Q: The target is a PadR family transcriptional regulator from Planctomycetota: MRLNKKTLDGNIETLLLAVLSEGPSYGYQIVRELGERTGGVLKLGEGTVYPVLHRMQERGLIAARWSKGPSGRPRKYYRVTRRGGTALKQNAQQWAGLVEVMQSVLGDAAAG

The starting design is a minibinder of 74 residues: SHSLSREEYEEALFIEAIAYFIKIASLRRRLRRARRRRGARSSREERRLERLLRAAERRLERLIEAIRELERAA

How does it sit on the target?

A: Every structure and outcome here reflects a computed view of the interface, with nothing measured in a lab. The binder's first helix makes most of the contact. Its Ile15, Ile18, Ala19 and Ile22 gather around target Trp95, its Phe21 lies among target Leu15, Ala18, Val19, Leu34, Arg37 and Thr38, and its Leu4, Tyr9 and Ala12 cover target Leu106. From the second helix, Ile64 and Ile67 rest on target Val41.

Q: What does F21L do?

A: Predicted binding is about unchanged, so the starting design remains the baseline. Leucine keeps target Leu15, Arg37 and Thr38 but no longer reaches Ala18, Val19 or Leu34. The binder shifts and its Glu11 gains a hydrogen bond to the backbone of target Leu3, so rearrangement may offset the loss of the ring.

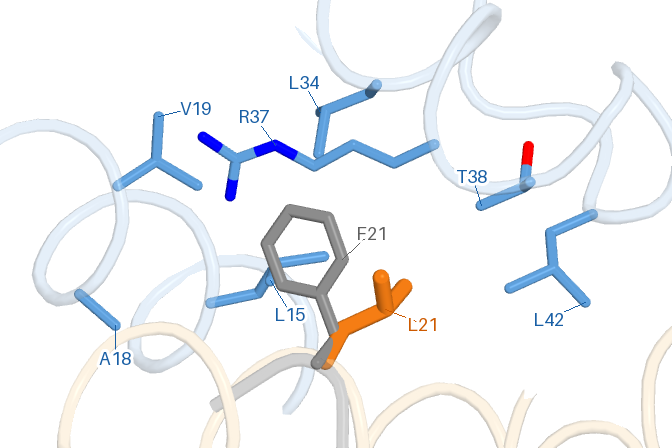
F21L is shown near target Leu15, Leu34, Arg37 and Thr38, with the old side chain gray, the new one orange and target residues blue. Only one of the repeated predictions is pictured each time, with dashes for its possible hydrogen bonds; some don't hold up in repeat predictions, and the text doesn't count them.

Q: What about A17V?

A: It is favored by the calculation and becomes the baseline. Ala17, on the binder's first helix, has no consistent partner, whereas valine reaches target Val41 and Leu42. Its extra methyl groups probably fill space against this hydrophobic loop.

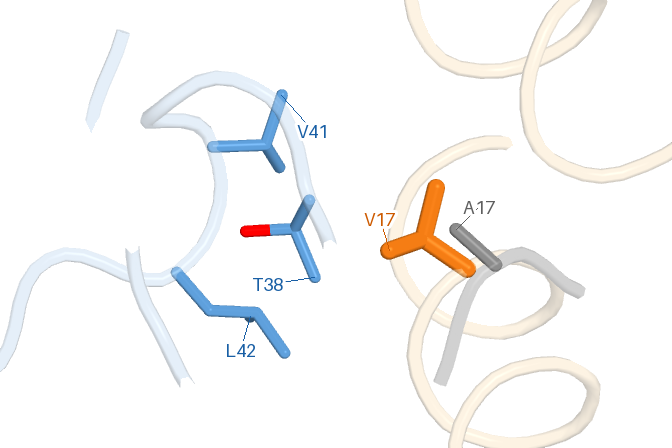
A17V is shown with target Thr38, Val41 and Leu42.

Q: How does Y9F+F21L+I22D+L60K fare?

A: Predicted affinity is far lower, and the variant is dropped. It cannot be placed reliably, so its contacts are unknown. I22D is a plausible cause, putting a charge where isoleucine lies against target Thr14, Ala92 and Trp95, but its effect is not isolated.

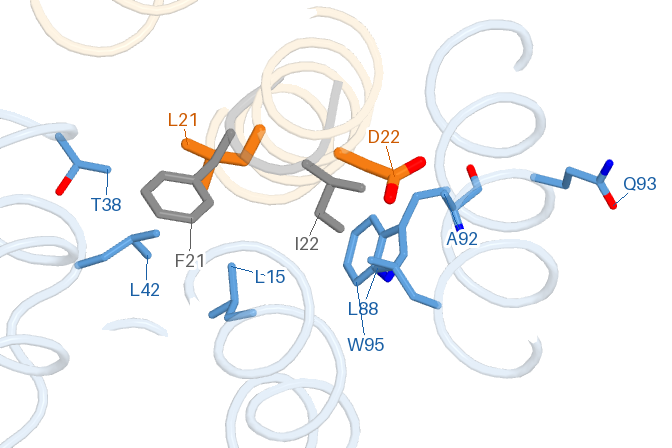
F21L and I22D are overlaid on the baseline pose near target Leu15, Thr38, Ala92 and Trp95.

Q: What happens with E16L?

A: The calculation finds little difference, and the baseline stays. Binder Glu16 touches target Val99 and hydrogen-bonds to Gln103, while leucine lies against target Val99, Met102 and Leu106. Binder Tyr20 picks up a bond to Gln103, which together with the nonpolar contact may make this an even trade.

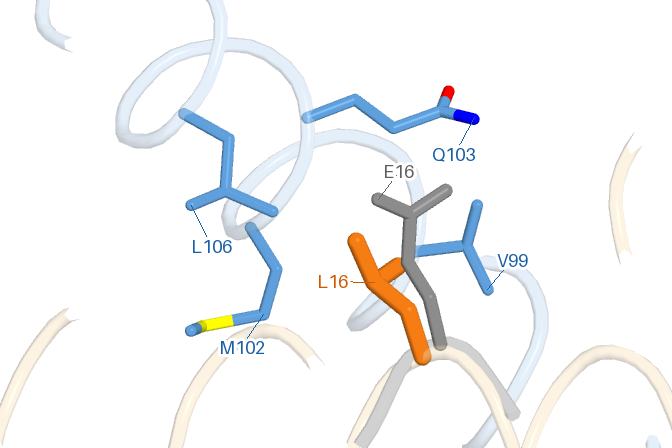
E16L is shown with target Val99, Met102, Gln103 and Leu106.

Q: And A12P+V17P+A19V+R59H?

A: This variant is strongly disfavored by the calculation and is set aside, with no dependable pose. In the baseline, binder Ala12, Val17 and Ala19 all meet hydrophobic target residues. Proline lacks the backbone hydrogen that a helix needs, so two of them probably disrupt the main binding helix, though the other mutations may contribute.

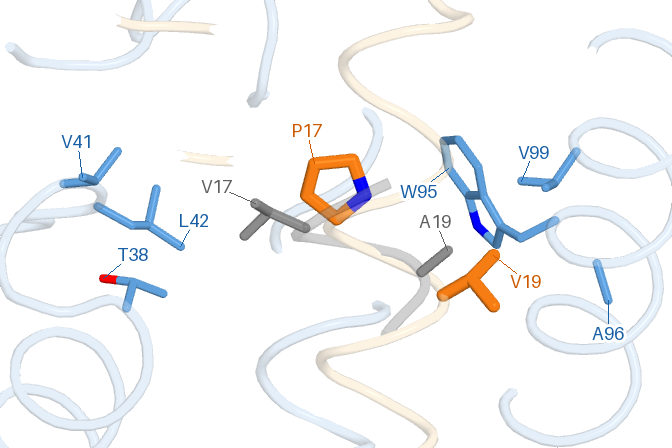
A19V and V17P are shown with target Val41, Leu42, Trp95 and Val99.

Q: What comes of A25Q+I64D+R68T+E71L?

A: Predicted binding is greatly reduced, so the baseline holds. The pose is too uncertain to read, leaving only the old contacts as a guide. Binder Ile64 covers target Thr38 and Val41, where aspartate would be costly to bury, and glutamine may crowd the spot where binder Ala25 meets target Ala18. No single mutation can be blamed.

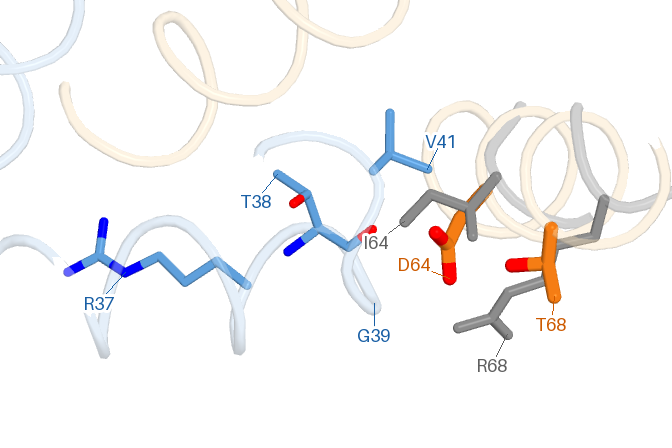
I64D and R68T are overlaid on the baseline pose near target Thr38, Gly39 and Val41.

Q: How about E10Q+E16D+A25K+I64S?

A: It is computed to be highly unfavorable and is not kept. No trustworthy placement emerges. Serine would offer target Val41 less nonpolar surface, lysine may be too bulky beside target Ala18, and aspartate may fall short of target Gln103. Binder positions 25 and 64 again change together, so their roles remain entangled.

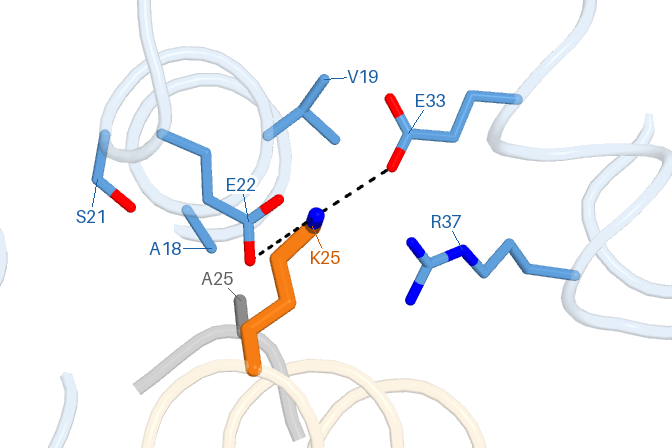
A25K is shown with target Ala18, Glu22 and Arg37.

Q: What does R29M do?

A: Predicted affinity is about the same, and the baseline keeps Arg29. This first-helix arginine hydrogen-bonds to target Ser21, whereas methionine leans on target Gly85. Binder Arg32 gains a bond to the Ser21 backbone, perhaps making up the difference.

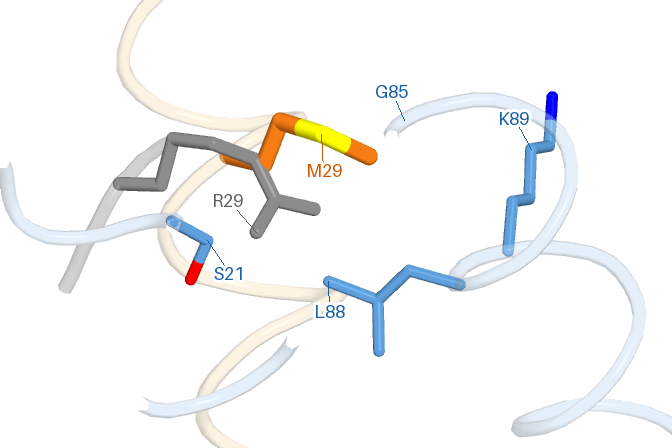
R29M is shown with target Ser21, Gly85, Leu88 and Lys89.

Q: And K23I?

A: It is predicted to stabilize the complex greatly and joins A17V in the baseline. Binder Lys23 makes no lasting contact, but isoleucine settles against target Trp95 and Ala96. A branched hydrocarbon probably suits that nonpolar helix face better than a flexible, charged chain. Nearby, binder Tyr20 gains contact with target Val99 and a hydrogen bond to Gln103.

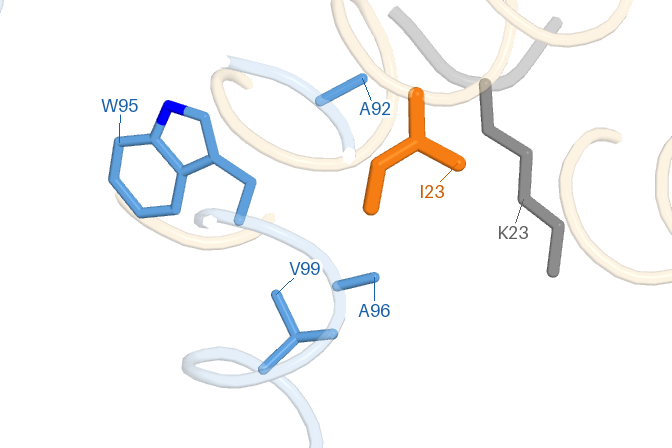
K23I is shown with target Ala92, Trp95, Ala96 and Val99.

Q: What is the effect of Y9V?

A: Predicted affinity is lower, so the mutation is left out. Early in the binder's first helix, Tyr9 reaches target Leu106 and Ala109, while valine finds no regular partner. It is probably too short to span the gap, and it is also a relatively poor helix former.

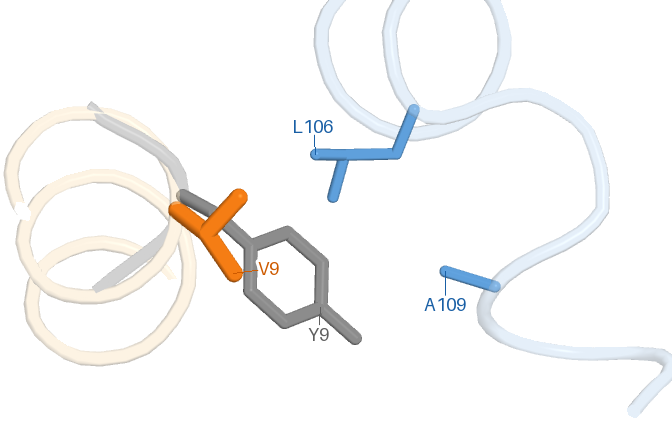
Y9V is shown with target Leu106 and Ala109.

Q: How does I18T fare?

A: It is predicted to destabilize the complex severely and is discarded. Binder Ile18 fits against target Thr7, Asn11 and Leu42, but threonine touches only Trp95. Binder Tyr20 also loses its bond to target Gln103, and binder Ile23 leaves Trp95, suggesting that the smaller, more polar residue unsettles the seating of the helix.

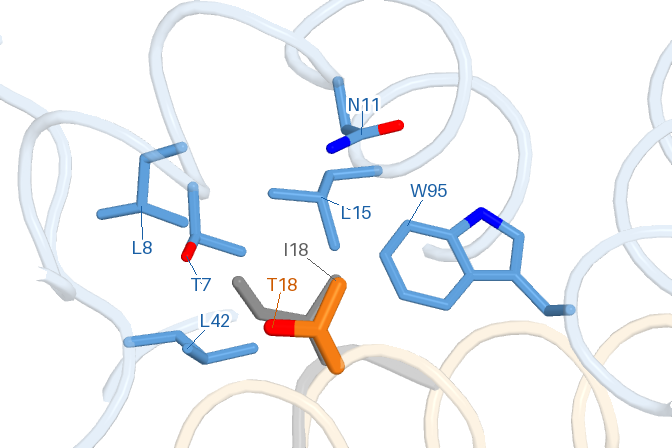
I18T is shown with target Thr7, Asn11, Leu42 and Trp95.

Q: What about Y20I?

A: Predicted binding is sharply reduced, and the binder keeps Tyr20. Both side chains touch target Val99, but isoleucine cannot hydrogen-bond to target Gln103. The reach of the ring and its hydroxyl therefore seem to matter beyond simple nonpolar contact.

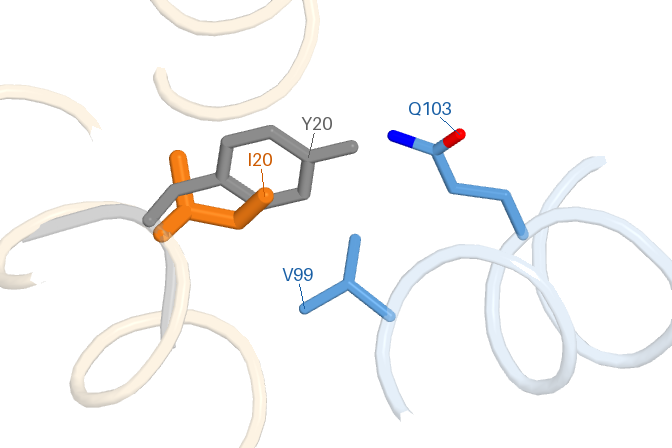
Y20I is shown with target Val99 and Gln103.

Q: What happens with Y9R+A12I+E16L+R68H?

A: Predicted affinity is higher, and all four mutations enter the baseline. Binder Ile12 adds target Met102 to alanine's contact with Leu106, and binder Leu16 trades a hydrogen bond for packing against target Val99, Met102 and Gln103. Binder His68 preserves the bond to the backbone of target Gly39, while binder Arg9 only grazes Leu106. Fuller hydrophobic coverage may explain the gain, but E16L alone is neutral on an earlier baseline, and the credit belongs to the set.

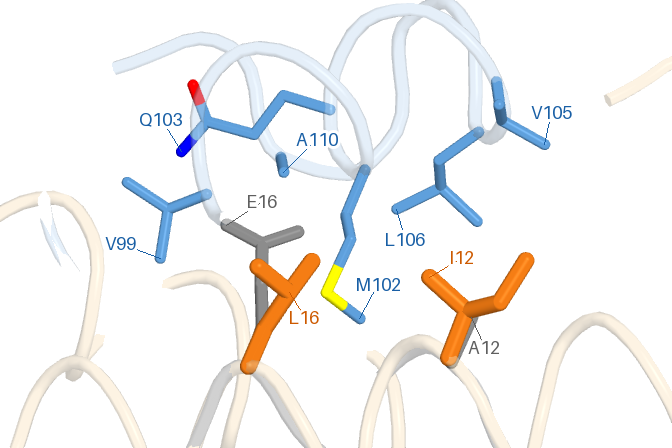
E16L and A12I are shown with target Val99, Met102, Gln103 and Leu106.

Q: And E7M+I15F+L16F+R62T?

A: This variant is computed to be unfavorable and is not adopted. Binder Phe15 adds target Leu98 and Val99, and binder Phe16 adds Leu106, but binder Leu4, Leu13 and Ile23 each lose a contact along that same target helix. The rings may hold their neighbors away. Binder positions 7 and 62 also lose marginal contacts, so the cause is uncertain.

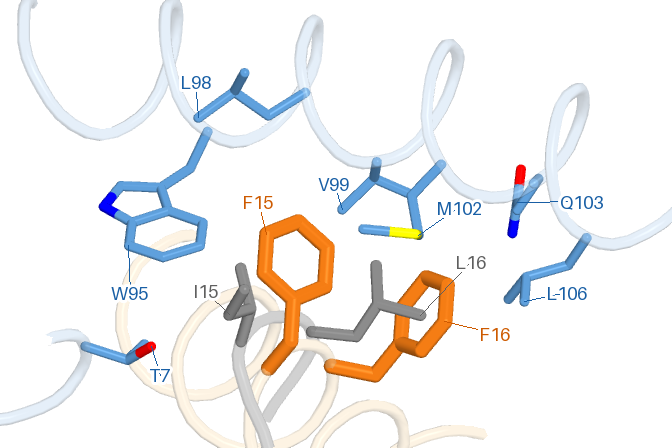
L16F and I15F are shown with target Trp95, Leu98, Val99, Met102 and Leu106.

Q: What does A66L do?

A: Predicted binding is essentially unchanged, as is the baseline. Neither alanine nor leucine at this second-helix position engages the target, so the added bulk apparently has nothing to cover.

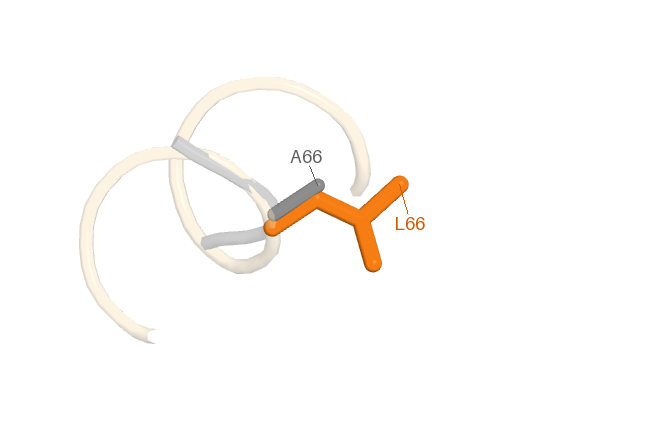
A66L is shown with no target residue near enough to draw.

Q: How about E71R?

A: It is computed to be roughly neutral and is not carried forward. Near the end of the binder's second helix, Glu71 has no stable contact in this baseline, and arginine merely brushes target Asn4. The position seems too peripheral for a charge reversal to count.

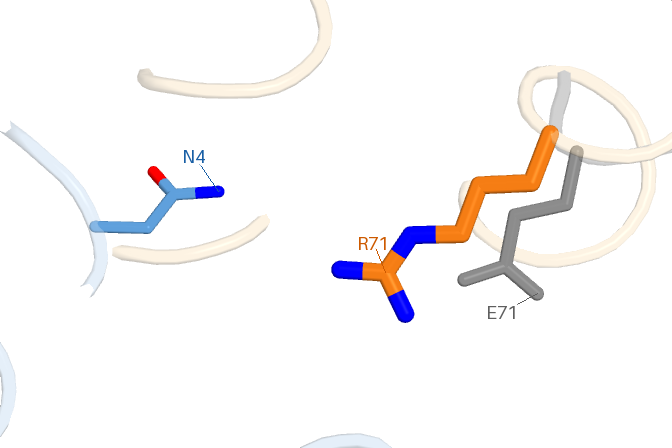
E71R is shown with target Asn4.

Q: What comes of F14V+A19G+S26A+R62E?

A: Predicted affinity hardly moves, and the baseline stands. Binder Phe14 spans target Asn4, Thr7, Leu8, Val41 and Leu42, of which valine keeps only Val41. Binder Gly19 barely reaches target Trp95, where alanine rests, and binder positions 26 and 62 are marginal either way. The contacts do not explain why these losses cost so little.

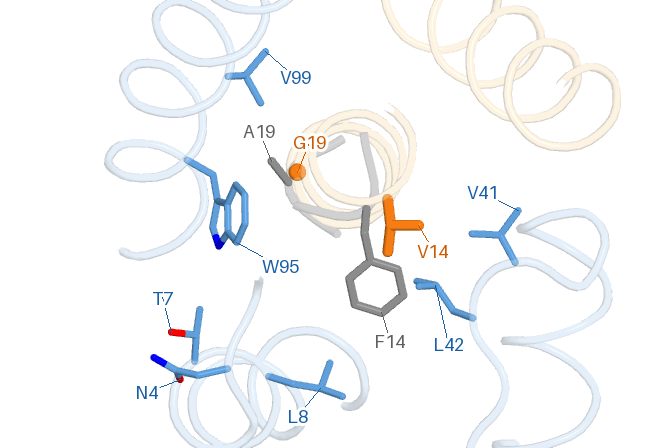
F14V and A19G are shown with target Thr7, Leu8, Val41, Leu42 and Trp95.

Q: Which design is best overall?

A: It is Y9R+A12I+E16L+A17V+K23I+R68H, with a confidently modelled interface and predicted binding far better than at the start: SHSLSREEREEILFILVIAYFIIIASLRRRLRRARRRRGARSSREERRLERLLRAAERRLERLIEAIHELERAA

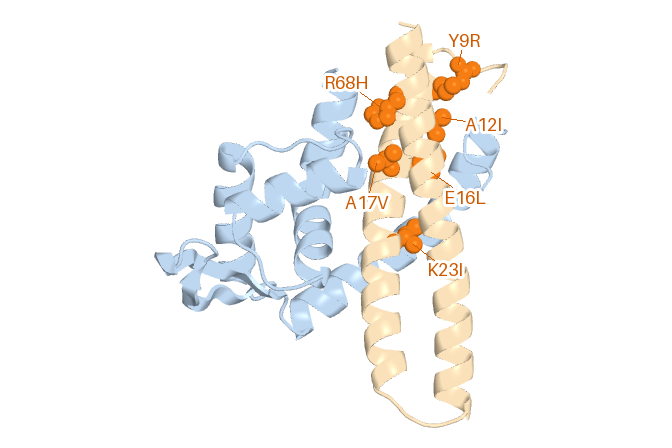
The whole final complex is shown with the target pale blue, the binder pale orange and the side chains that differ from the start as orange spheres.

Q: What does this target want from a binder?

A: The predictions favor a helix with a broad nonpolar face. The clearest gains come from branched hydrophobic residues at binder positions that otherwise miss the target: Val17 against target Val41 and Leu42, and especially Ile23 against target Trp95 and Ala96. They also favor keeping binder Ile18 beside target Leu42, and binder Tyr20 with its hydrogen bond to target Gln103.

Combined mutations lend less direct support to aliphatic residues at binder positions 12, 15 and 16, around target Met102, and to keeping binder Ile22, Ile64 and a small Ala25. Binder Phe14 and Phe21 make wide contact, yet smaller hydrophobic replacements can be tolerated, and the changes at binder positions 29, 66 and 71 matter little on their own.

The calculations disfavor threonine at binder position 18, isoleucine at 20 and valine at 9. With less certainty about the individual causes, they also argue against prolines in the binding helix, charged or polar residues at 22 and 64, and paired aromatic rings at 15 and 16.